# Reshaping a helical minibinder against an E. coli gp53-like domain

The starting design was a 63-residue, three-helix minibinder, modelled lying across the strands of a gp53-like domain-containing protein from Escherichia coli.

Target sequence: MTKSFADIKNLNPQKVRFGGTMQPLVTGDSIAYVPIGAQTLIIQIGAVPYFAASSFVKTFNVPFPNALLLGLGSWDAQPGTTVNVGGYAKESMTLFKTGSPASNSCHWIAIGY

Starting design: MSEEEQDRIADEVEREIDRRVPGLSPILRAIVIAAVIVLEPATGSPRIVRNLLDQMIESLKRQ

This is the structural model for those sequences.
């Protein structure tokens, strides 16, 4: 079953601002809780070091209670090289290398609820 | 990050959304704005933020 942003029920958007907005986690990853109507959107972000394998499973420090909706990645130094993201789960996502990126971190963002 | 900085980021992102996808729903706009507010201080790289924002917009067009 595929989850989407349309599955977030009773959303009533408000001006989104944060007082003390990011909560750092032990690994240097960060999490933000964004109340949107009756639901709370969860945004997690971080960076993983270069990995030699063709993919890397990113395990979230805080599993999404309901669903991961969108995961994206970007290599730090190579603007023409993207990271494909798949393997969506509440507790993880998989970063797939495309091309031949330099030895640089992969910045990622995961949005869900 | 101060509320003034968050306001600056939100205004910039809203202008970009209005330019590229003016029909984006209010909820999706809020999601994009929240994501960029979170991303800017964490990465320190305008290029990475731009790349992720571009990918986000393209993915959300399908919503």

Helix 1 sat at a charged edge, where binder Asp7 formed salt bridges with target Lys15 and Arg17. Helix 2 covered a hydrophobic surface including target Phe18, Met22, Ile43, Ile45 and Ile109. Helix 3 ran along the target from Leu72 to Asp76, mixing packing with hydrogen bonds.

Every structure and binding outcome described here was computed, and none was measured. Each mutant was compared with the parent sequence, meaning the best design up to that point. Substitutions always refer to the binder.

## Helix 2 and neighboring positions

Changing isoleucine 37 to glycine and valine 38 to alanine gave a predicted loss, so the parent sequence stayed. Ile37 had rested on target Phe18, which glycine only grazed. Val38 had reached target Phe18, Met22, Ile43 and Ile45, while alanine kept just Met22. Some polar contacts on helices 1 and 3 also disappeared. The smaller side chains probably left this hydrophobic patch underfilled.

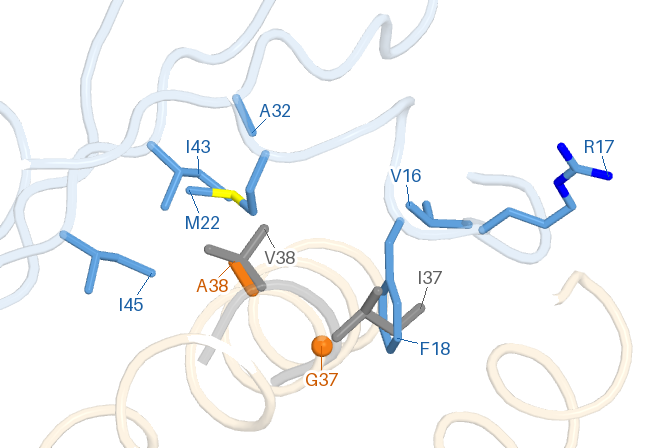
Isoleucine 37 to glycine and valine 38 to alanine near target Phe18, Met22, Ile43 and Ile45, with old side chains gray, new ones orange and target residues blue. These views use one predicted model apiece and draw its polar contacts as dashes; some don't hold up in repeat predictions, and the text doesn't count them.

A mutant combining glutamine 6 to histidine, isoleucine 31 to leucine and isoleucine 48 to glutamine was expected to hurt badly and was dropped. Gln6 had hydrogen-bonded to the backbone of target Phe18, Ile31 had met target Phe5, Leu41 and Ile111, and Ile48 had lain against target Asp76 and His107. With all three helices altered and no reliable placement for the mutant, the cause could not be isolated.

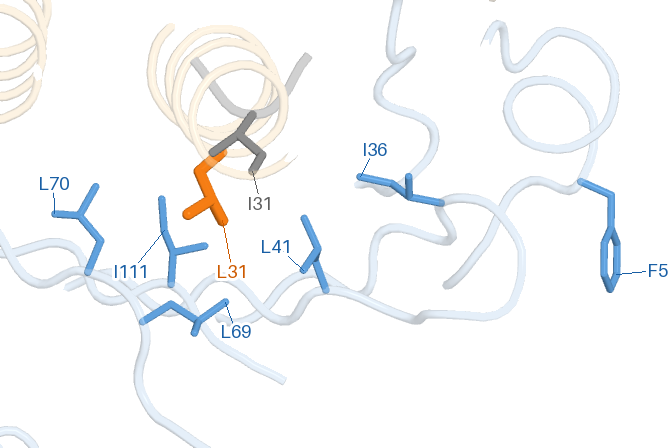
Isoleucine 31 to leucine among target Phe5, Ile36, Leu41 and Ile111.

Proline 26 to glutamine, alanine 30 to arginine and threonine 43 to valine together produced a predicted gain and became the parent sequence. Gln26 gave up proline's contact with target Pro13, and position 43 still only brushed target His107. Arg30 reached onto target Val16 and Ile36, where alanine had made little contact. Binder Glu3 and Asp11 also gained salt bridges to target Arg17 and Lys15, respectively. Arginine's long hydrocarbon stem may have contributed, though it was never tested alone.

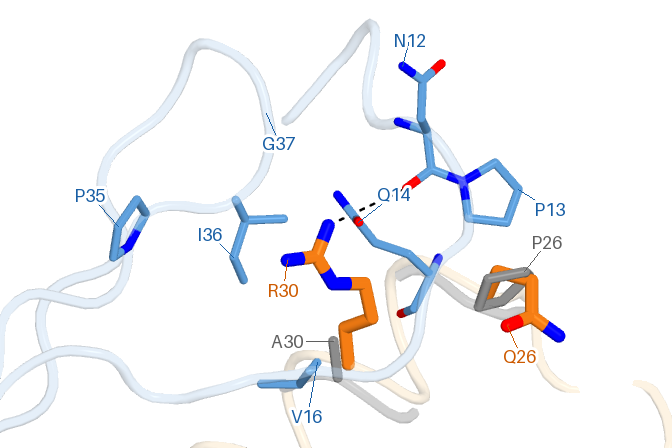
Alanine 30 to arginine and proline 26 to glutamine near target Pro13, Val16 and Ile36.

Isoleucine 27 to phenylalanine brought a large predicted loss and was discarded. Ile27 had only skimmed target Ile8, and the ring found no lasting partner. The binder shifted, losing the salt bridge from its Asp11 to target Lys15. The extra bulk may have disturbed how helix 2 sat.

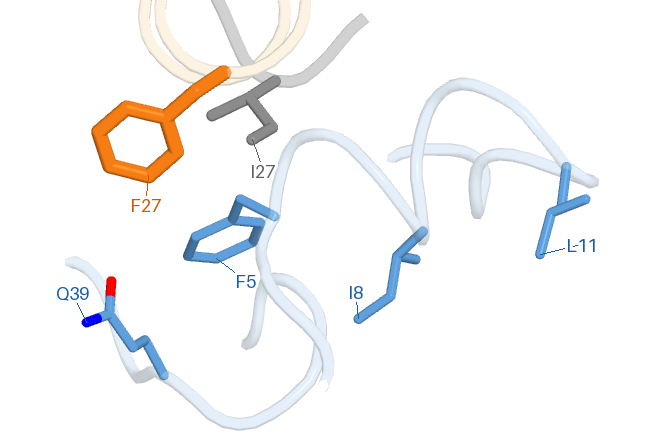
Isoleucine 27 to phenylalanine near target Phe5, Ile8 and Leu11.

Alanine 42 to glycine was expected to help, and it joined the parent sequence. Glycine surrendered most of alanine's contact with target Ile45, but binder Leu39 now packed there, and binder Val43 settled against target His107. Removing a methyl group plausibly let the end of helix 2 fit more closely.

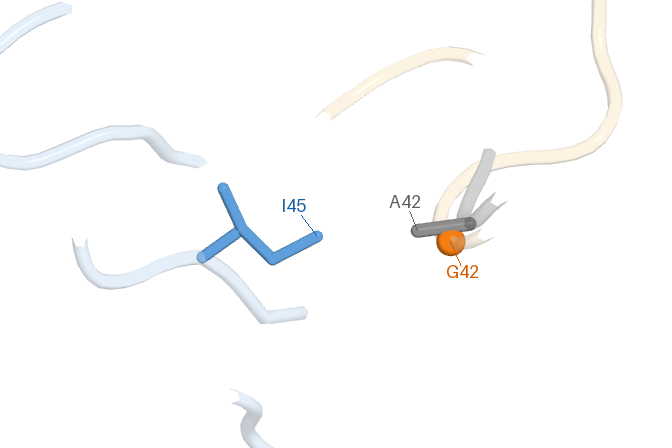
Alanine 42 to glycine beside target Ile45.

## Helix 1 beside target Arg17

Glutamine 6 to arginine was a predicted loss and was not kept. In this parent sequence, Gln6 made only glancing contact with target Arg17 and Phe18. The substitution put a positive charge close to Arg17, so repulsion was a likely cause.

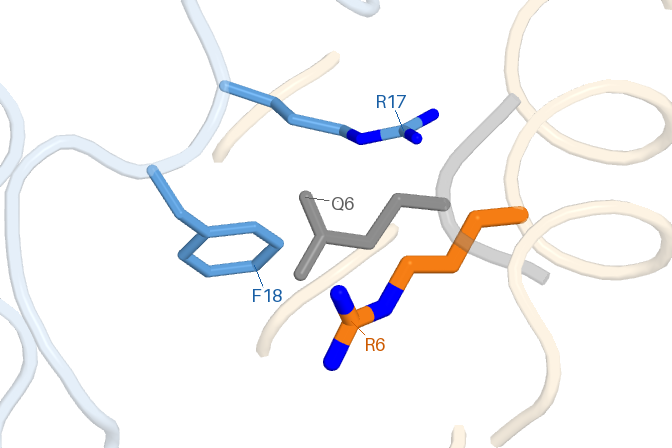
Glutamine 6 to arginine beside target Arg17 and Phe18.

Pairing glutamate 3 to glutamine with glutamine 6 to tryptophan was also expected to hurt, leaving the parent sequence unchanged. Neutral Gln3 could not maintain glutamate's salt bridge to target Arg17, and Trp6 found no consistent contact. The binder moved, with its Val38 gaining target Ala32 while its Arg30 and Val43 lost packing. The missing charge, the bulky ring or both could have been responsible.

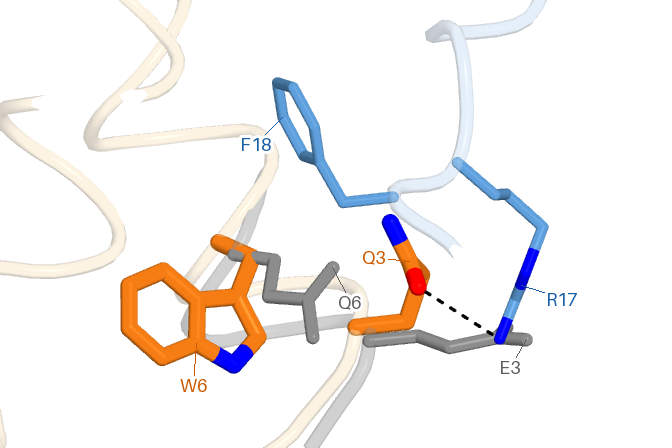
Glutamine 6 to tryptophan and glutamate 3 to glutamine near target Arg17 and Phe18.

## The strands around target Leu72 and Ile109

A large predicted loss followed methionine 56 to isoleucine, which was rejected. Met56 had lain against target Leu72, and the mutant could not be placed with confidence. Both residues are hydrophobic, so shape probably mattered: methionine is long and flexible, whereas isoleucine branches right beside the backbone.

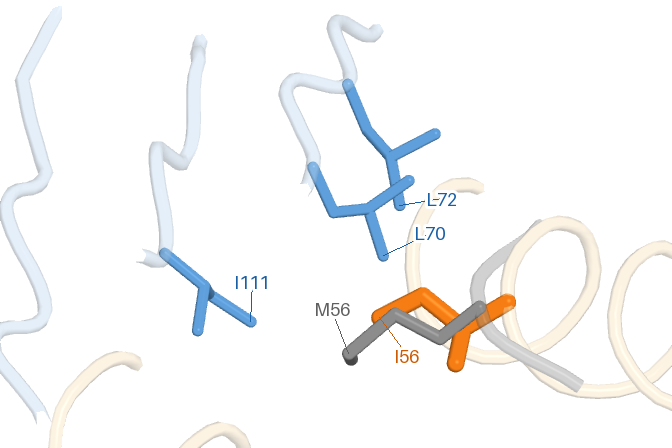
Methionine 56 to isoleucine, laid onto the earlier design's pose, near target Leu70, Leu72 and Ile111.

Isoleucine 33 to leucine with leucine 39 to tyrosine was expected to hurt severely and went no further. Ile33 had contacted target Val16, and Leu39 had nestled against target Ile45 and Ile109. No dependable binding arrangement emerged. A large ring with a polar hydroxyl might have crowded that aliphatic site, but the change at position 33 could also have contributed.

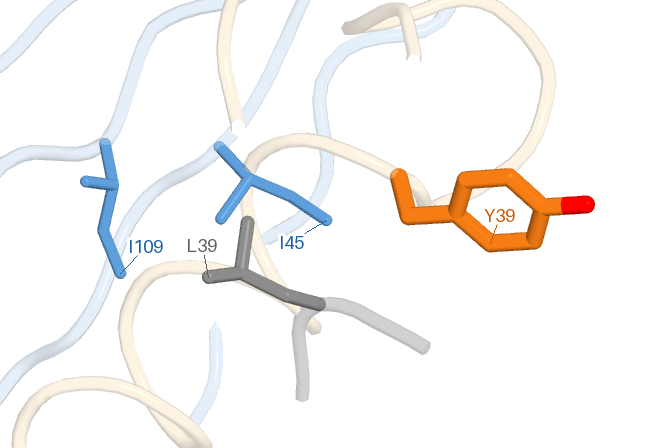
Leucine 39 to tyrosine, laid onto the earlier design's pose, beside target Ile45 and Ile109.

Leucine 52 to phenylalanine left predicted binding about the same, so leucine stayed. The ring kept leucine's contacts with target Leu72, Gly73 and Ser74 and extended to His107, Trp108 and Ile109. Meanwhile, binder Ile31, Val43 and Asn51 each lost some packing. The wider footprint here seemed to be offset elsewhere.

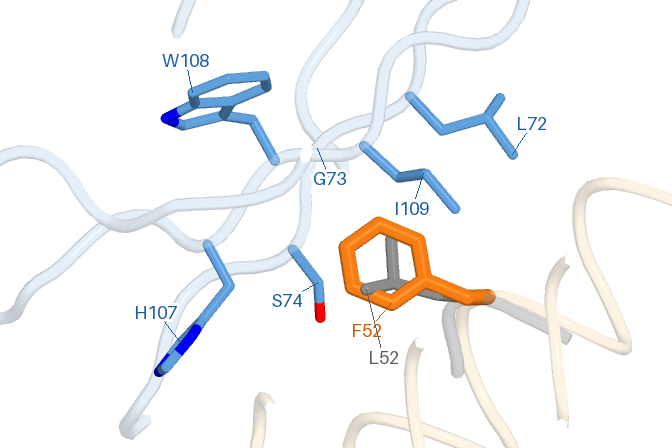
Leucine 52 to phenylalanine among target Leu72, Gly73, Ser74, His107, Trp108 and Ile109.

No clear predicted change came from asparagine 51 to aspartate either, and it was not adopted. The similarly shaped aspartate preserved both the hydrogen bond and the packing with target Ser74, while binder Leu52 picked up target Ile109. A serine hydroxyl can donate a hydrogen bond to either side chain, which may explain the tolerance.

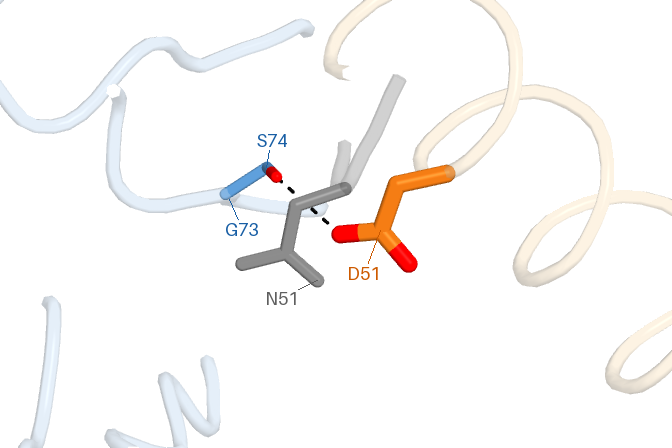
Asparagine 51 to aspartate beside target Gly73 and Ser74.

## Helix 1 together with the central interface

The mutant carrying glutamine 6 to phenylalanine, aspartate 7 to glutamate and asparagine 51 to leucine showed a large predicted loss and was set aside. Gln6 had made little contact, but Asp7 had paired with target Arg17, and Asn51 had hydrogen-bonded to target Ser74. Leucine's side chain cannot form that bond, and glutamate carries its charge farther out. Without a trustworthy model of the complex, these remained only possible causes.

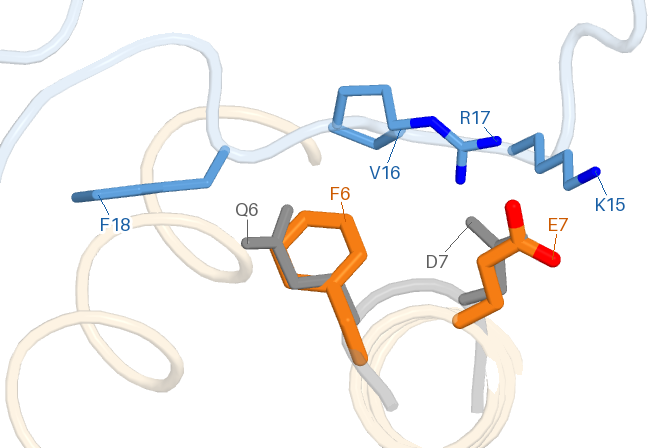
Glutamine 6 to phenylalanine and aspartate 7 to glutamate, laid onto the earlier design's pose, near target Lys15, Arg17 and Phe18.

Aspartate 7 to glutamate, alanine 10 to proline and isoleucine 37 to threonine were jointly expected to hurt a great deal, and none was kept. The original residues had engaged target Arg17, grazed Val16 and packed against Phe18, respectively. The mutant's placement was uncertain. Proline may have disrupted helix 1, while threonine offered less hydrophobic surface to the phenyl ring.

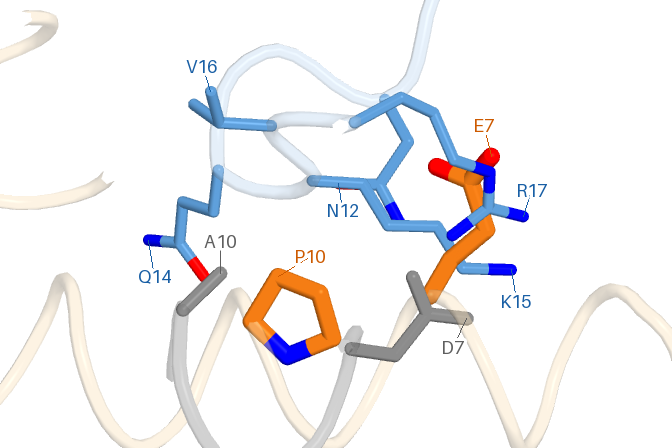
Aspartate 7 to glutamate and alanine 10 to proline, laid onto the earlier design's pose, near target Lys15, Val16 and Arg17.

Combining alanine 10 to histidine, alanine 35 to asparagine and glutamine 55 to tyrosine gave a steep predicted loss, and the parent sequence stood. Ala10 had sat lightly against target Val16, and Ala35 against target Ile43, Ile109 and Ile111. Gln55 had packed on target Leu72 and hydrogen-bonded to the Gly73 backbone. No convincing complex was modelled. Every replacement was larger, and asparagine would have faced isoleucines unable to satisfy its amide.

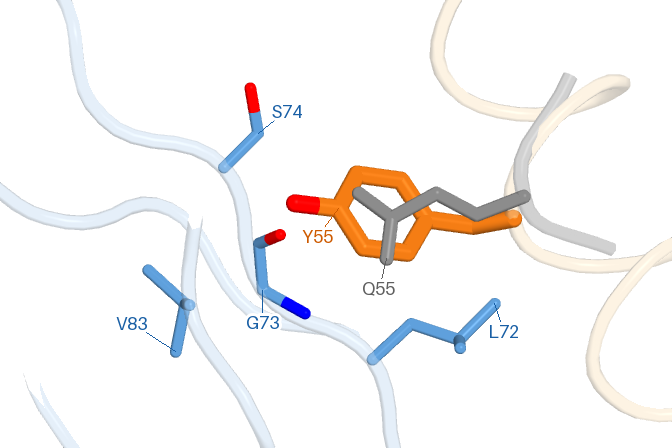
Glutamine 55 to tyrosine, laid onto the earlier design's pose, near target Leu72, Gly73, Ser74 and Val83.

## Helices 2 and 3, from target Met22 to Asp76

Proline 41 to alanine plus serine 59 to valine yielded a predicted gain, and both entered the parent sequence. Ala41 packed against target Met22, which proline had scarcely reached. Val59 kept serine's contact with target Leu70 while presenting a more hydrophobic surface. Binder Ala34 and Leu52 gained packing, although Arg30, Ile31 and Leu39 lost some. A more regular helix 2, a better match to Leu70 or both could explain the result.

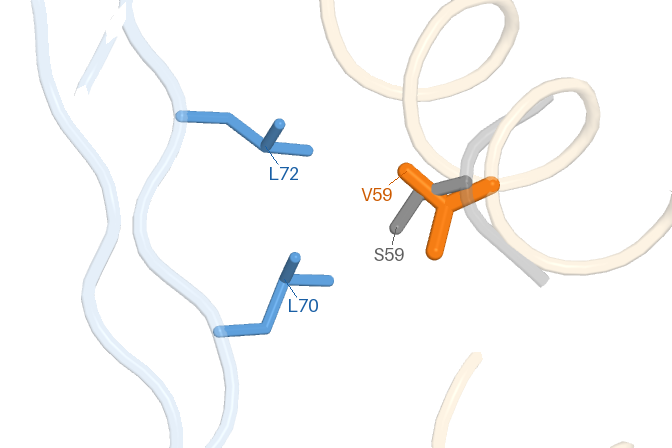
Serine 59 to valine near target Leu70 and Leu72.

Arginine 47 to tyrosine, isoleucine 48 to valine and glutamine 55 to valine added up to a large predicted loss and were rejected. Tyr47 moved onto target Ala77, giving up arginine's hydrogen bond to the Asp76 backbone. Val55 still touched target Leu72 but could not bond to the Gly73 backbone, while Val48 retained isoleucine's partners. The missing hydrogen bonds were a plausible cause, though helix 2 contacts also changed.

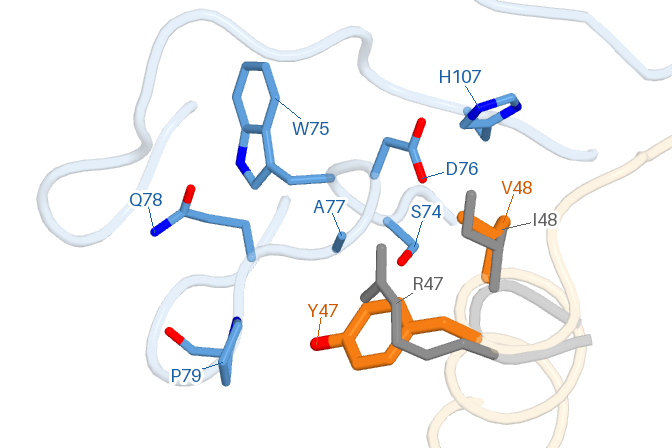
Arginine 47 to tyrosine and isoleucine 48 to valine near target Asp76, Ala77 and His107, with the old binder laid onto the new pose.

A mutant with isoleucine 31 to glutamine, isoleucine 33 to valine and arginine 47 to methionine was expected to hurt and was not carried forward. Gln31 kept its neighbors, target Ile36 and Leu41, but placed a polar amide against them. Val33 lost isoleucine's contact with target Phe18, and Met47 traded the hydrogen bond to target Asp76 for packing on Pro79. The binder shifted, and its Asp7 separated from target Arg17. Any of these changes could have mattered.

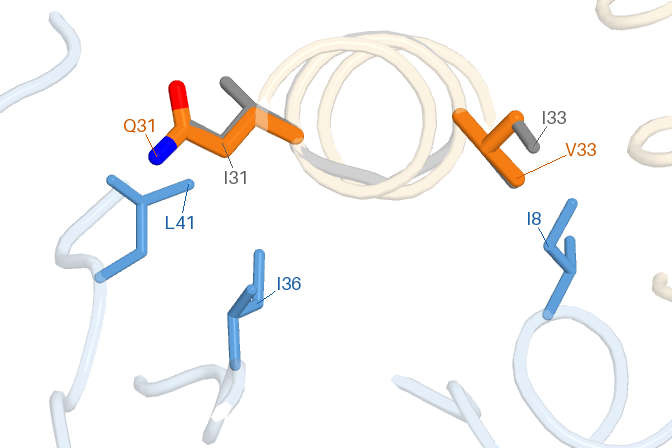
Isoleucine 31 to glutamine and isoleucine 33 to valine near target Ile8, Ile36 and Leu41, with the old binder laid onto the new pose.

Valine 38 to glycine with isoleucine 48 to leucine caused a large predicted loss, so the parent sequence remained. Val38 had filled the space among target Met22, Ala32, Ile43 and Ile45, whereas glycine made only faint contacts. Binder Ala41 also lost target Met22. Leu48 kept target Asp76 and His107 and added Ser74. As with the earlier alanine, the emptied site at position 38 was the likelier explanation, although neither was tested alone.

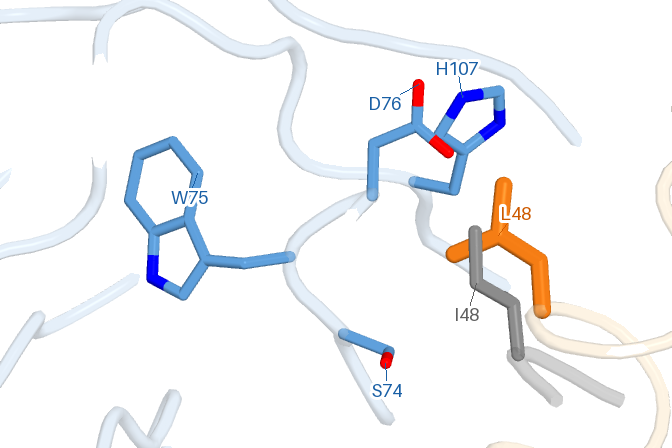
Isoleucine 48 to leucine near target Ser74, Asp76 and His107.

## The resulting interface and what the target wants

The best design carried proline 26 to glutamine, alanine 30 to arginine, proline 41 to alanine, alanine 42 to glycine, threonine 43 to valine and serine 59 to valine. It showed a large predicted gain over the start, with a confidently modelled interface.

Final design: MSEEEQDRIADEVEREIDRRVPGLSQILRRIVIAAVIVLEAGVGSPRIVRNLLDQMIEVLKRQ

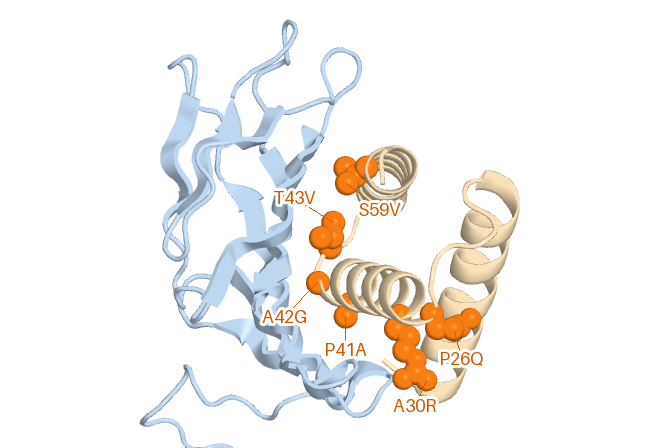
The whole final complex, with the target pale blue, the binder pale orange and side chains that differ from the start as orange spheres.

On helix 2, the predictions favored hydrophobic side chains of moderate size: Val38 in the patch around target Met22 and Ile43, Ile31 against target Ile36 and Leu41, and Leu39 against target Ile109. Binder Arg30, Ile33 and Ala34 ended up covering target Phe18. Small residues suited the helix's end, with Ala41 on target Met22 and glycine at position 42, the only substitution predicted to help in isolation.

On helix 3, they favored Arg47 and Gln55 for hydrogen bonds to the target backbone, and asparagine or aspartate at position 51 for target Ser74. Around those bonds, Ile48 lay against target His107, leucine or phenylalanine at 52 and flexible Met56 covered target Leu72, and Val59 met target Leu70. On helix 1, they favored acidic residues near target Arg17, notably Asp7, with glutamine retained at position 6.

The clearest things to avoid, according to the predictions, were arginine at binder position 6, phenylalanine at 27 and isoleucine at 56. Evidence from combined substitutions also argued, less firmly, against shrinking Val38, putting polar groups on the hydrophobic face of helix 2, or removing the hydrogen bonds of helix 3.